# Side-chain replacements in a minibinder against an AsnC family regulator

Our target was an AsnC family transcriptional regulator from Bacillales.

Target sequence: MDQIDYKILSSLHDNARMPISELSRMIAMSQPAVTERLRKLEDQGVITGYRAEISPRKLGKHTTSFVLFKTNNCKDFLAFTETSPEVIDLYRISGEYNYLMKVLTETTESLAAFLDACSAFGFSTPLIVLSTPFEDKSPVADRLSDEASQGKPEPVARGM

Starting binder sequence: GKEEREVKRLSKLIRKAIKEKAKKSSGSSYEYYVMKYERILKLFAKSENAVEKLKKYLKKLKQ

Here is the predicted structure of the unmutated complex.
Amino acid sequence: MDQIDYKILSSLHDNARMPISELSRMIAMSQPAVTERLRKLEDQGVITGYRAEISPRKLGKHTTSFVLFKTNNCKDFLAFTETSPEVIDLYRISGEYNYLMKVLTETTESLAAFLDACSAFGFSTPLIVLSTPFEDKSPVADRLSDEASQGKPEPVARGM
Amino acid sequence: GKEEREVKRLSKLIRKAIKEKAKKSSGSSYEYYVMKYERILKLFAKSENAVEKLKKYLKKLKQ
């Protein structure tokens, strides 16, 4: 991938609905050339999809928590959480706990109700999100160059 | 067989216990609790070692 690809990725991270015409102007390439680069990024799995960002608050889901979960009954827990609308992300993690889940509920009372149901499978430690200073920062920000070719010779990665 | 009858017997006891537990949580949605606990019952009833899991679940619900 080159600096043009990183600029495309950064632009789409900020606005997935950005028109091809605007991308073309920003990177000084023809629209067919931009379209070809996008298709390559998609085909190579660099771009994995396009999604709307949805506000949980506007859906009445006012409590966000990260729940550490310990269980000796992983199969049943996974089956339960897979169909639980409260669980929007689930990660198998290292350490004392088996899983970390991101849980959205309407209130702290509905969080408590959900965690009580989960207690059939094991032990939970909920971490309620009090504020979100930032999230979803771009994973390509460290690849962008202010001076395109000047200050950073990086010959090693180009040979691989 | 015997296992299927025991699952049915335990399931009836568990449903009664779910309703009793949900009533104690009357500050929360009764129907929300019943729905969540019923899903767990169905999951255990279909699993390997269903009788053992249902017995443990019944004991937990009565605590």
């Amino acid at each position: 991938m080159d600096q043009i690809d990183y600029k495309i990725l950064s632009s789409l991270h900020d606005n997935a609905r950005m028109p091809i015409s605007e991308l073309s102007r920003m990177i000084a390439m023809s629209q067919p050339a931009v379209t070809e680069r996008l298709r390559k990024l998609e085909d190579q799995g660099v771009i994995t999809g396009y999604r709307a960002e949805i506000s949980p608050r506007k859906l009445g889901k006012h409590t966000t928590s990260f729940v550490l979960f310990k269980t000796n009954n992983c199969k049943d827990f996974l089956a339960f959480t897979e169909t639980s609308p409260e669980v929007i992300d689930l990660y198998r993690i290292s350490g004392e706990y088996n899983y970390l889940m991101k849980v959205l509920t309407e209130t702290t009372e509905s969080l408590a109700a959900f965690l009580d149901a989960c207690s059939a499978f094991g032990f939970s430690t909920p971490l309620i999100v009090l504020s979100t200073p930032f999230e979803d920062k771009s994973p390509v920000a460290d690849r962008l160059s202010d001076e395109a070719s000047q200050g950073k010779p990086e010959p090693v990665a180009r040979g691989m | 067989g015997k296992e299927e009858r025991e699952v049915k017997r335990l399931s009836k006891l568990i449903r009664k216990a779910i309703k009793e537990k949900a009533k104690k949580s009357s500050g929360s949605s009764y129907e929300y609790y019943v729905m969540k606990y019923e899903r767990i019952l169905k999951l255990f009833a279909k699993s390997e070692n269903a009788v053992e899991k249902l017995k443990k679940y019944l004991k937990k619900l009565k605590q």

Every structure and every verdict on binding came from a computed prediction, and none from a measurement.

## 1. p.Lys36Leu

Following p.Lys36Leu, the binder was predicted to bind the target far more strongly. Lys36, on the binder's second helix, had formed a salt bridge with target Glu86. Leucine gave that up and settled against target Ala113, Phe114 and Ala117. Nearby, binder Tyr32 and Tyr33 gained contacts, while binder Arg39 lost some hydrogen bonds.

Why would surrendering a salt bridge pay? Probably because this position faced a nonpolar patch that leucine could cover without burying a charge. This variant became the template, meaning the best design so far, on which the next variant was built.

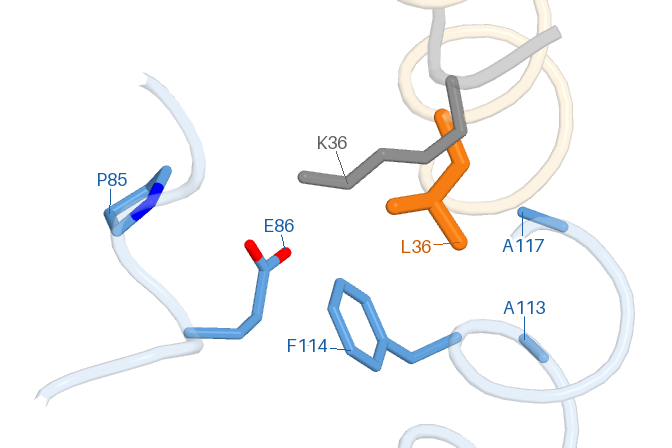
Binder p.Lys36Leu, with the old side chain in gray, the new one in orange, and target residues including Glu86, Ala113, Phe114 and Ala117 in blue. Here and below, any dashes link polar atoms that lie close in one sampled model; only those that persist from model to model count as bonds in the text.

## 2. p.Ile40Ala

With p.Ile40Ala, the modelled binder held the target more firmly. One turn along the same helix, isoleucine had touched target Phe80, Ala117, Ala120 and Phe121. Alanine reached only the phenylalanines, so notice that less contact went with a better result. The smaller side chain may have let the helix sit more comfortably, and binder Arg39 did gain packing and a hydrogen bond with target Ser84. Ala40 entered the template.

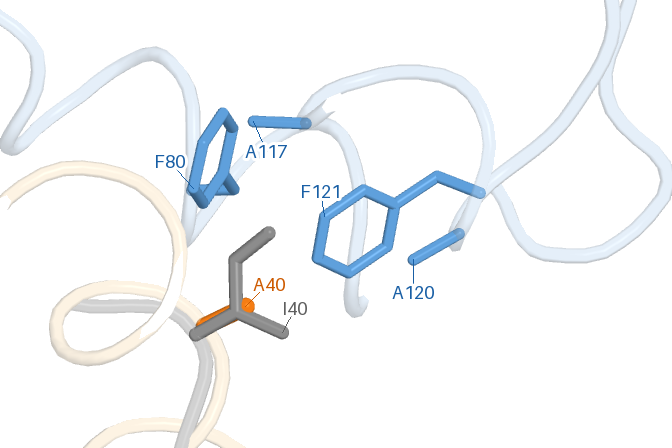
Binder p.Ile40Ala beside target Phe80, Ala117, Ala120 and Phe121.

## 3. p.Phe44Asn

The model said p.Phe44Asn greatly weakened the interface. Phe44, further along the binder's second helix, had rested on target Ala120 and Phe121. With asparagine there, the binder could not be placed reliably, so we had no new contacts to read. A small polar amide was presumably a poor substitute for a ring on that nonpolar surface. The template kept Phe44.

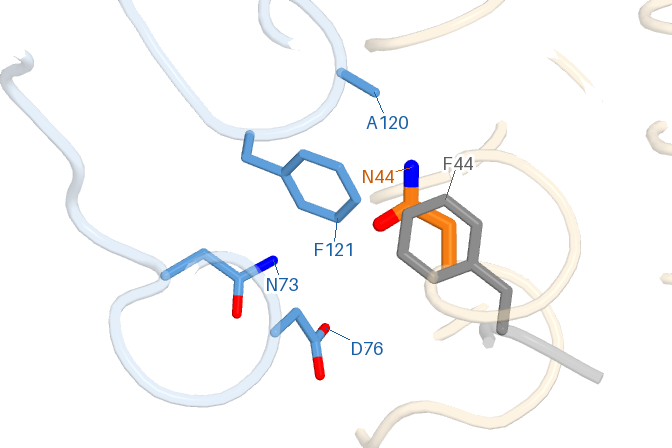
Binder p.Phe44Asn with target Asn73, Asp76, Ala120 and Phe121.

## 4. p.Arg39Glu

Following p.Arg39Glu, predicted binding was far weaker. From the binder's second helix, Arg39 had lain against target Phe80 and Ser84, hydrogen-bonded to that serine and formed a salt bridge with target Glu86. The glutamate variant yielded no trustworthy bound arrangement. Reversing the charge likely turned attraction to this target loop into repulsion, and the replacement was dropped.

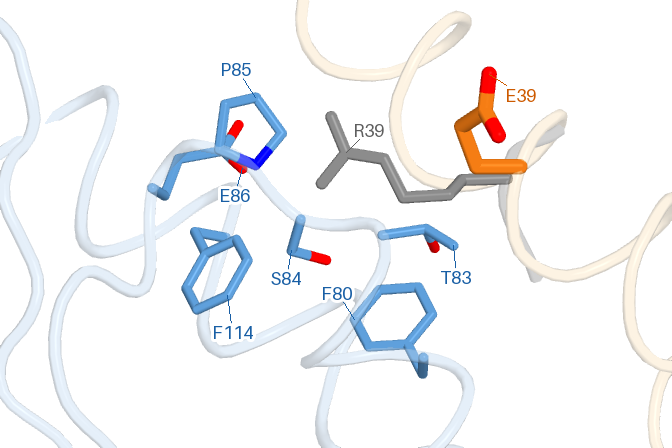
Binder p.Arg39Glu, laid onto the template's pose, near target Phe80, Ser84 and Glu86.

## 5. p.Phe44Tyr

With p.Phe44Tyr, the binder was predicted to hold the target far less firmly. Tyrosine still met target Ala120 but no longer target Phe121. Binder Ala40 also lost that phenylalanine, and binder Arg39 let go of target Ser84. All this came with one added hydroxyl, which may have been too polar or too bulky to fit without shifting the helix. The template was unchanged.

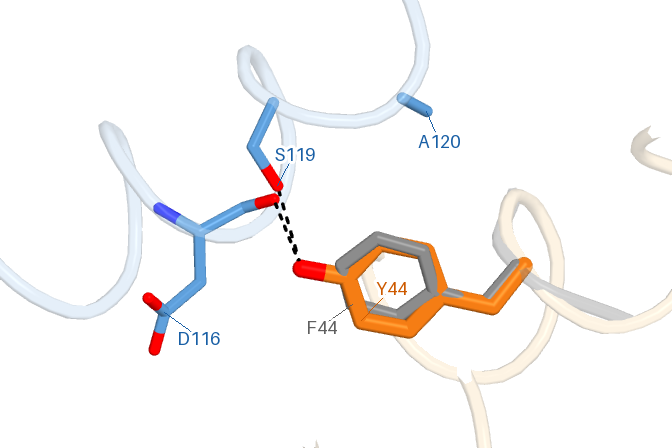
Binder p.Phe44Tyr, with the old binder laid onto the new pose, near target Asp116, Ser119 and Ala120.

## 6. p.Ser29Leu

The model said p.Ser29Leu strengthened the interface. Ser29, early in the binder's second helix, had made no lasting contact with the target. Leucine reached target Glu109 and Ser110, and binder Leu36 regained target Ala117. Even polar residues offer carbon atoms to pack against, so the longer side chain plausibly extended the edge of the interface. Leu29 was carried forward.

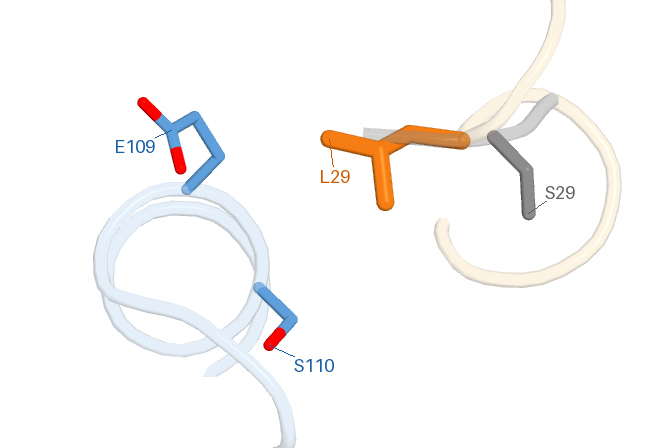
Binder p.Ser29Leu beside target Glu109 and Ser110.

## 7. p.Leu36Glu

Following p.Leu36Glu, the binder was expected to bind far more weakly. Leucine had covered target Ala113, Phe114 and Ala117, whereas glutamate left the binder without a dependable position. Both a positive and a negative side chain had now fared much worse than leucine here, suggesting that the patch wanted a nonpolar partner. Repulsion from target Glu86 may have added to the cost. Leu36 stayed.

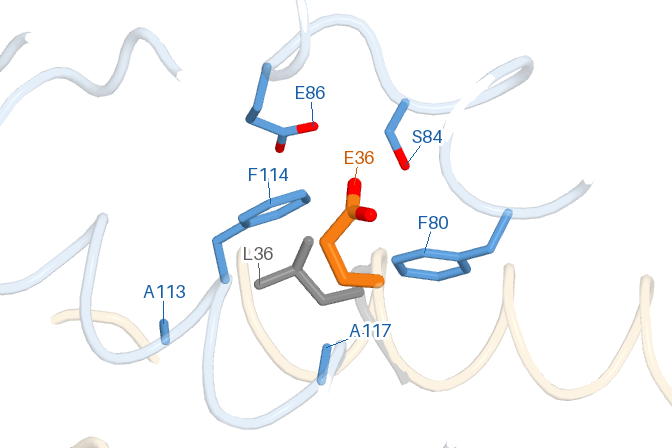
Binder p.Leu36Glu, laid onto the template's pose, among target Glu86, Ala113, Phe114 and Ala117.

## 8. p.Tyr33Arg + p.Leu43Val + p.Lys60Leu

With p.Tyr33Arg + p.Leu43Val + p.Lys60Leu, the binder held the target more firmly in the prediction. On the binder's second helix, Arg33 kept tyrosine's contact with target Ala113 and added a salt bridge to target Asp116. Binder Val43 retained target Asp76, Ala79 and Phe80 and also reached Phe121. On the binder's third helix, Leu60 stayed against target Ala120 but lost lysine's hydrogen bond and packing with target Ser119.

The new charge pair and the extra packing were both plausible contributors, but we could not divide the credit. All three replacements entered the template.

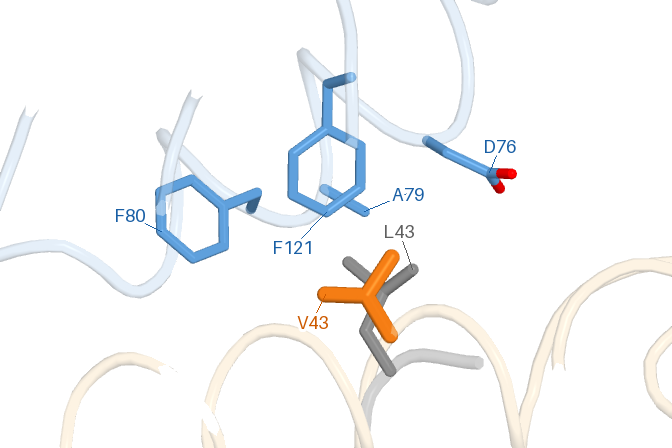
Binder p.Leu43Val with target Asp76, Ala79, Phe80 and Phe121.

## 9. p.Ala40Pro

According to the model, p.Ala40Pro severely weakened the interface. Alanine had sat against target Phe80 and Phe121, and with proline no convincing complex emerged. Proline lacks the backbone hydrogen that a helix uses for bonding, so it probably distorted the binder's main contact helix. The template retained Ala40.

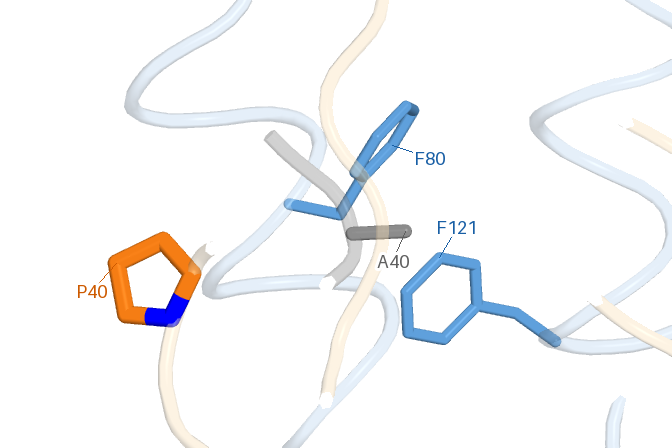
Binder p.Ala40Pro, laid onto the template's pose, facing target Phe80 and Phe121.

## 10. p.Lys53Val

Following p.Lys53Val, the binder was predicted to bind about as strongly as before. Lys53, on the binder's third helix, had leaned on target Asp76 and formed a salt bridge with it. Valine only grazed target Asn73 and Asp76, while binder Ser47 picked up a hydrogen bond to the aspartate. Perhaps that bond compensated, or perhaps the bridge had been worth little. Lys53 remained in the template.

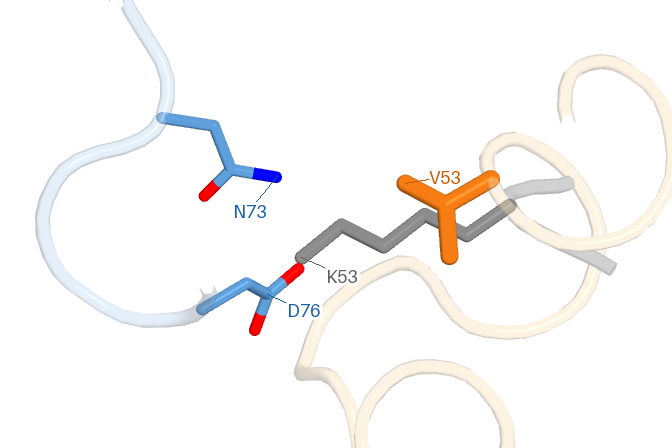
Binder p.Lys53Val near target Asn73 and Asp76.

## 11. p.Leu29Ile + p.Arg39Tyr + p.Tyr57Arg

With p.Leu29Ile + p.Arg39Tyr + p.Tyr57Arg, the computed hold on the target was far less firm. Binder Ile29 touched target Ser110 as well as Glu109, and Arg57, on the binder's third helix, kept tyrosine's contact with target Ala120. Binder Tyr39 retained target Phe80 but lost arginine's links to Ser84 and Glu86. Elsewhere, binder Phe44 and Lys53 lost packing against target Asp76, and binder Leu60 left target Ala120.

Losing the loop contacts was a reasonable suspect, though this variant could not single it out. None of these replacements was kept.

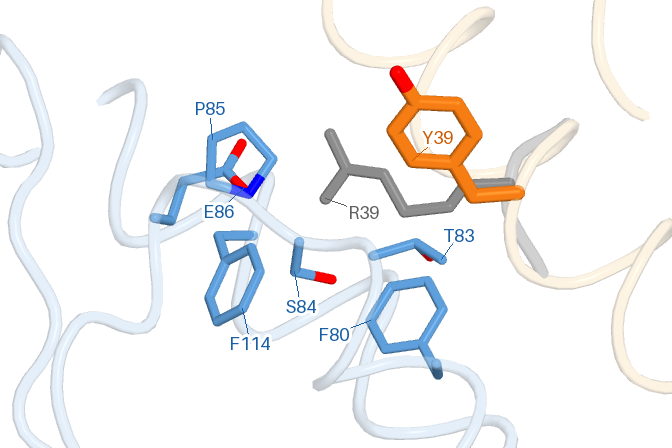
Binder p.Arg39Tyr with target residues including Phe80, Ser84 and Glu86.

## 12. p.Tyr57Phe

The model said p.Tyr57Phe left the interface about as strong as it had been. Either ring lay against target Ala120, suggesting that the hydroxyl mattered little here, in contrast to binder position 44. Meanwhile, binder Leu29 gained contact with target Ser110, and binder Tyr37 lost its hydrogen bond to target Asp116. The template kept Tyr57.

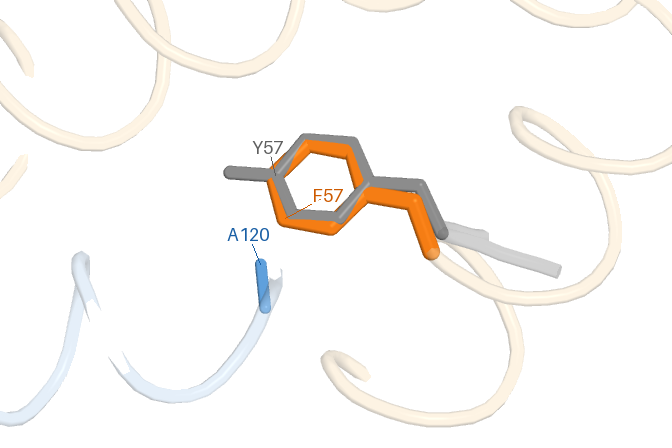
Binder p.Tyr57Phe beside target Ala120.

## 13. p.Arg39Ile

Following p.Arg39Ile, the modelled binder bound more weakly. Isoleucine packed against target Phe80 and Thr83 but could supply neither the hydrogen bond to target Ser84 nor the salt bridge to Glu86. Binder Lys53 also lost packing with target Asp76. The penalty was milder than with glutamate, as we might expect if removing an attraction cost less than introducing a repulsion. Arg39 stayed.

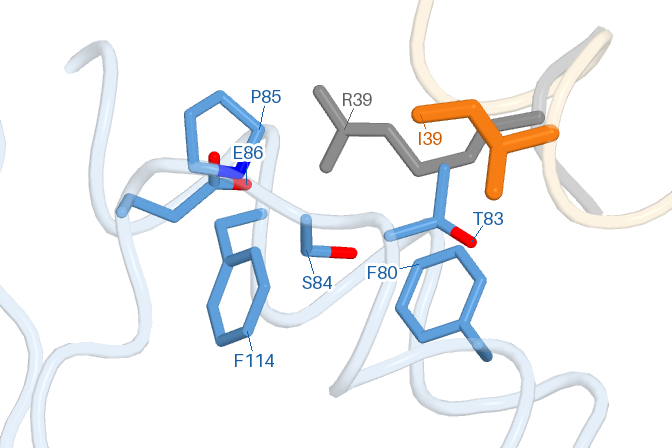
Binder p.Arg39Ile near target Phe80, Thr83, Ser84 and Glu86.

## 14. p.Val43Ile

With p.Val43Ile, the binder was predicted to hold the target about as firmly. Both side chains met target Asp76, Ala79, Phe80 and Phe121, although neighbouring binder Phe44 lost touch with the aspartate. The site apparently had room for an extra carbon without rewarding it, and the template retained Val43.

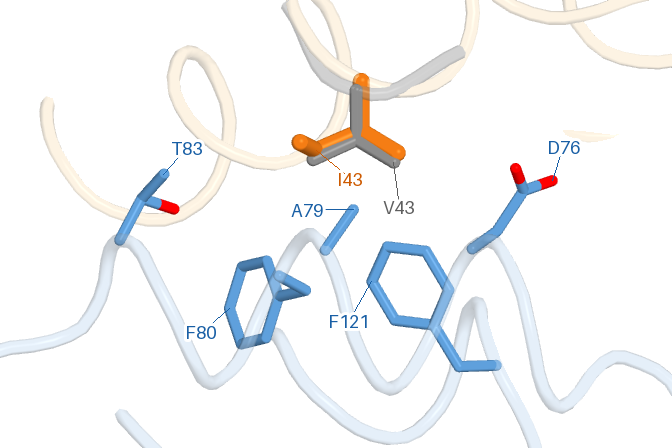
Binder p.Val43Ile among target Asp76, Ala79, Phe80, Thr83 and Phe121.

## 15. p.Leu29Tyr + p.Arg39Lys + p.Ala40Leu

The model said p.Leu29Tyr + p.Arg39Lys + p.Ala40Leu weakened the interface. Binder Tyr29 kept target Glu109, added Ser110 and hydrogen-bonded to target Glu106 and Thr107. Binder Lys39 hydrogen-bonded to target Thr83, Ser84 and the backbone of Phe80, but lacked arginine's bridge to Glu86. Binder Leu40 reached beyond the phenylalanines to target Ala117 and Ala120, as isoleucine once had.

Against those gains, binder Tyr37, Val43 and Tyr57 lost their respective contacts with target Asp116, Phe121 and Ala120. Renewed bulk at position 40 or the missing bridge could have been responsible, but neither was isolated. The template stood.

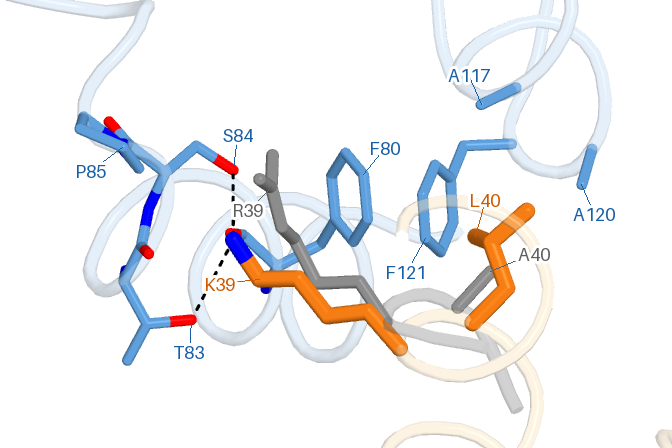
Binder p.Arg39Lys + p.Ala40Leu with target Phe80, Thr83, Ser84, Ala117, Ala120 and Phe121.

## 16. p.Arg33Glu + p.Leu36Ser + p.Ala40Lys

Following p.Arg33Glu + p.Leu36Ser + p.Ala40Lys, computed binding was far weaker. No reliable complex was found, leaving us to reason from the old contacts. Glutamate replaced the positive partner of target Asp116, serine replaced the nonpolar cover on target Ala113 and Phe114, and lysine put a long, charged chain where alanine had met target Phe80 and Phe121. Any of these could have hurt, and none was carried forward.

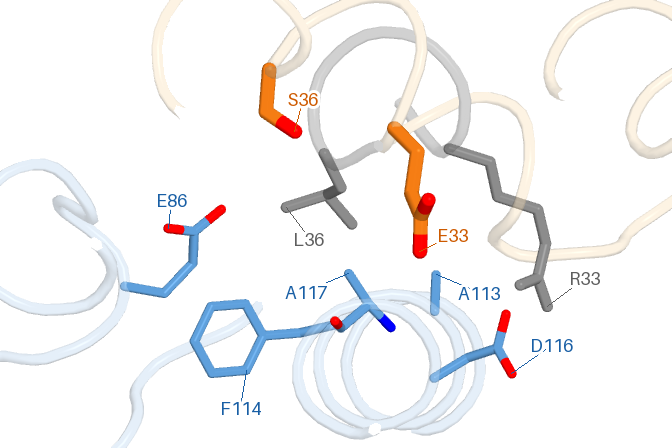
Binder p.Arg33Glu + p.Leu36Ser, laid onto the template's pose, near target Ala113, Phe114 and Asp116.

## 17. p.Lys60Leu revisited: p.Leu60His

With p.Leu60His, the binder was expected to hold the target about as firmly as before. Leucine had touched only target Ala120. Histidine kept that contact and added packing and a hydrogen bond with target Ser119, much like the starting lysine. That bond may simply have replaced one to water, for little net gain. Leu60 remained.

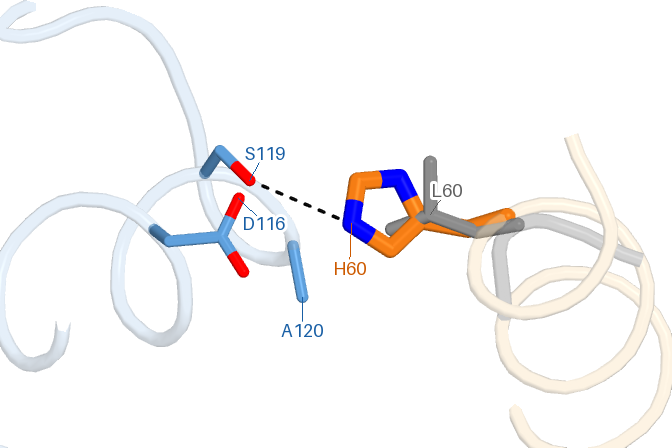
Binder p.Leu60His beside target Asp116, Ser119 and Ala120.

## What the predictions favored

The best design of the series was variant 8, carrying p.Ser29Leu + p.Tyr33Arg + p.Lys36Leu + p.Ile40Ala + p.Leu43Val + p.Lys60Leu. Its interface was modelled with confidence, and it was predicted to bind far more strongly than the starting binder.

Final binder sequence: GKEEREVKRLSKLIRKAIKEKAKKSSGSLYEYRVMLYERALKVFAKSENAVEKLKKYLKLLKQ

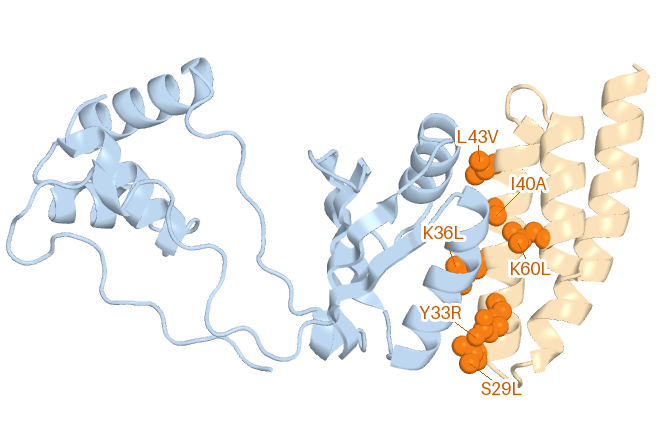
The whole final complex, with the target in pale blue, the binder in pale orange and the side chains that differ from the start as orange spheres.

So what did this target want? The predictions favored a binder helix laid across the nonpolar surface around target Phe80, Phe114 and Phe121. At its centre, the binder did best with leucine at 36, a small, helix-friendly alanine at 40 and phenylalanine at 44. Beside them, the preferred residue at 39 was arginine, which joined packing to polar contacts with target Ser84 and Glu86.

Further out, leucine at binder position 29 improved on serine. Binder Arg33, paired with target Asp116, belonged to a favorable combination, though its own share was unknown. Binder positions 43, 53, 57 and 60 were more forgiving, each accepting an alternative with little predicted change.

What the predictions disfavored in the binder was a charge at 36, an acidic or purely nonpolar side chain at 39, proline or extra bulk at 40, and a polar group at 44, even a single hydroxyl.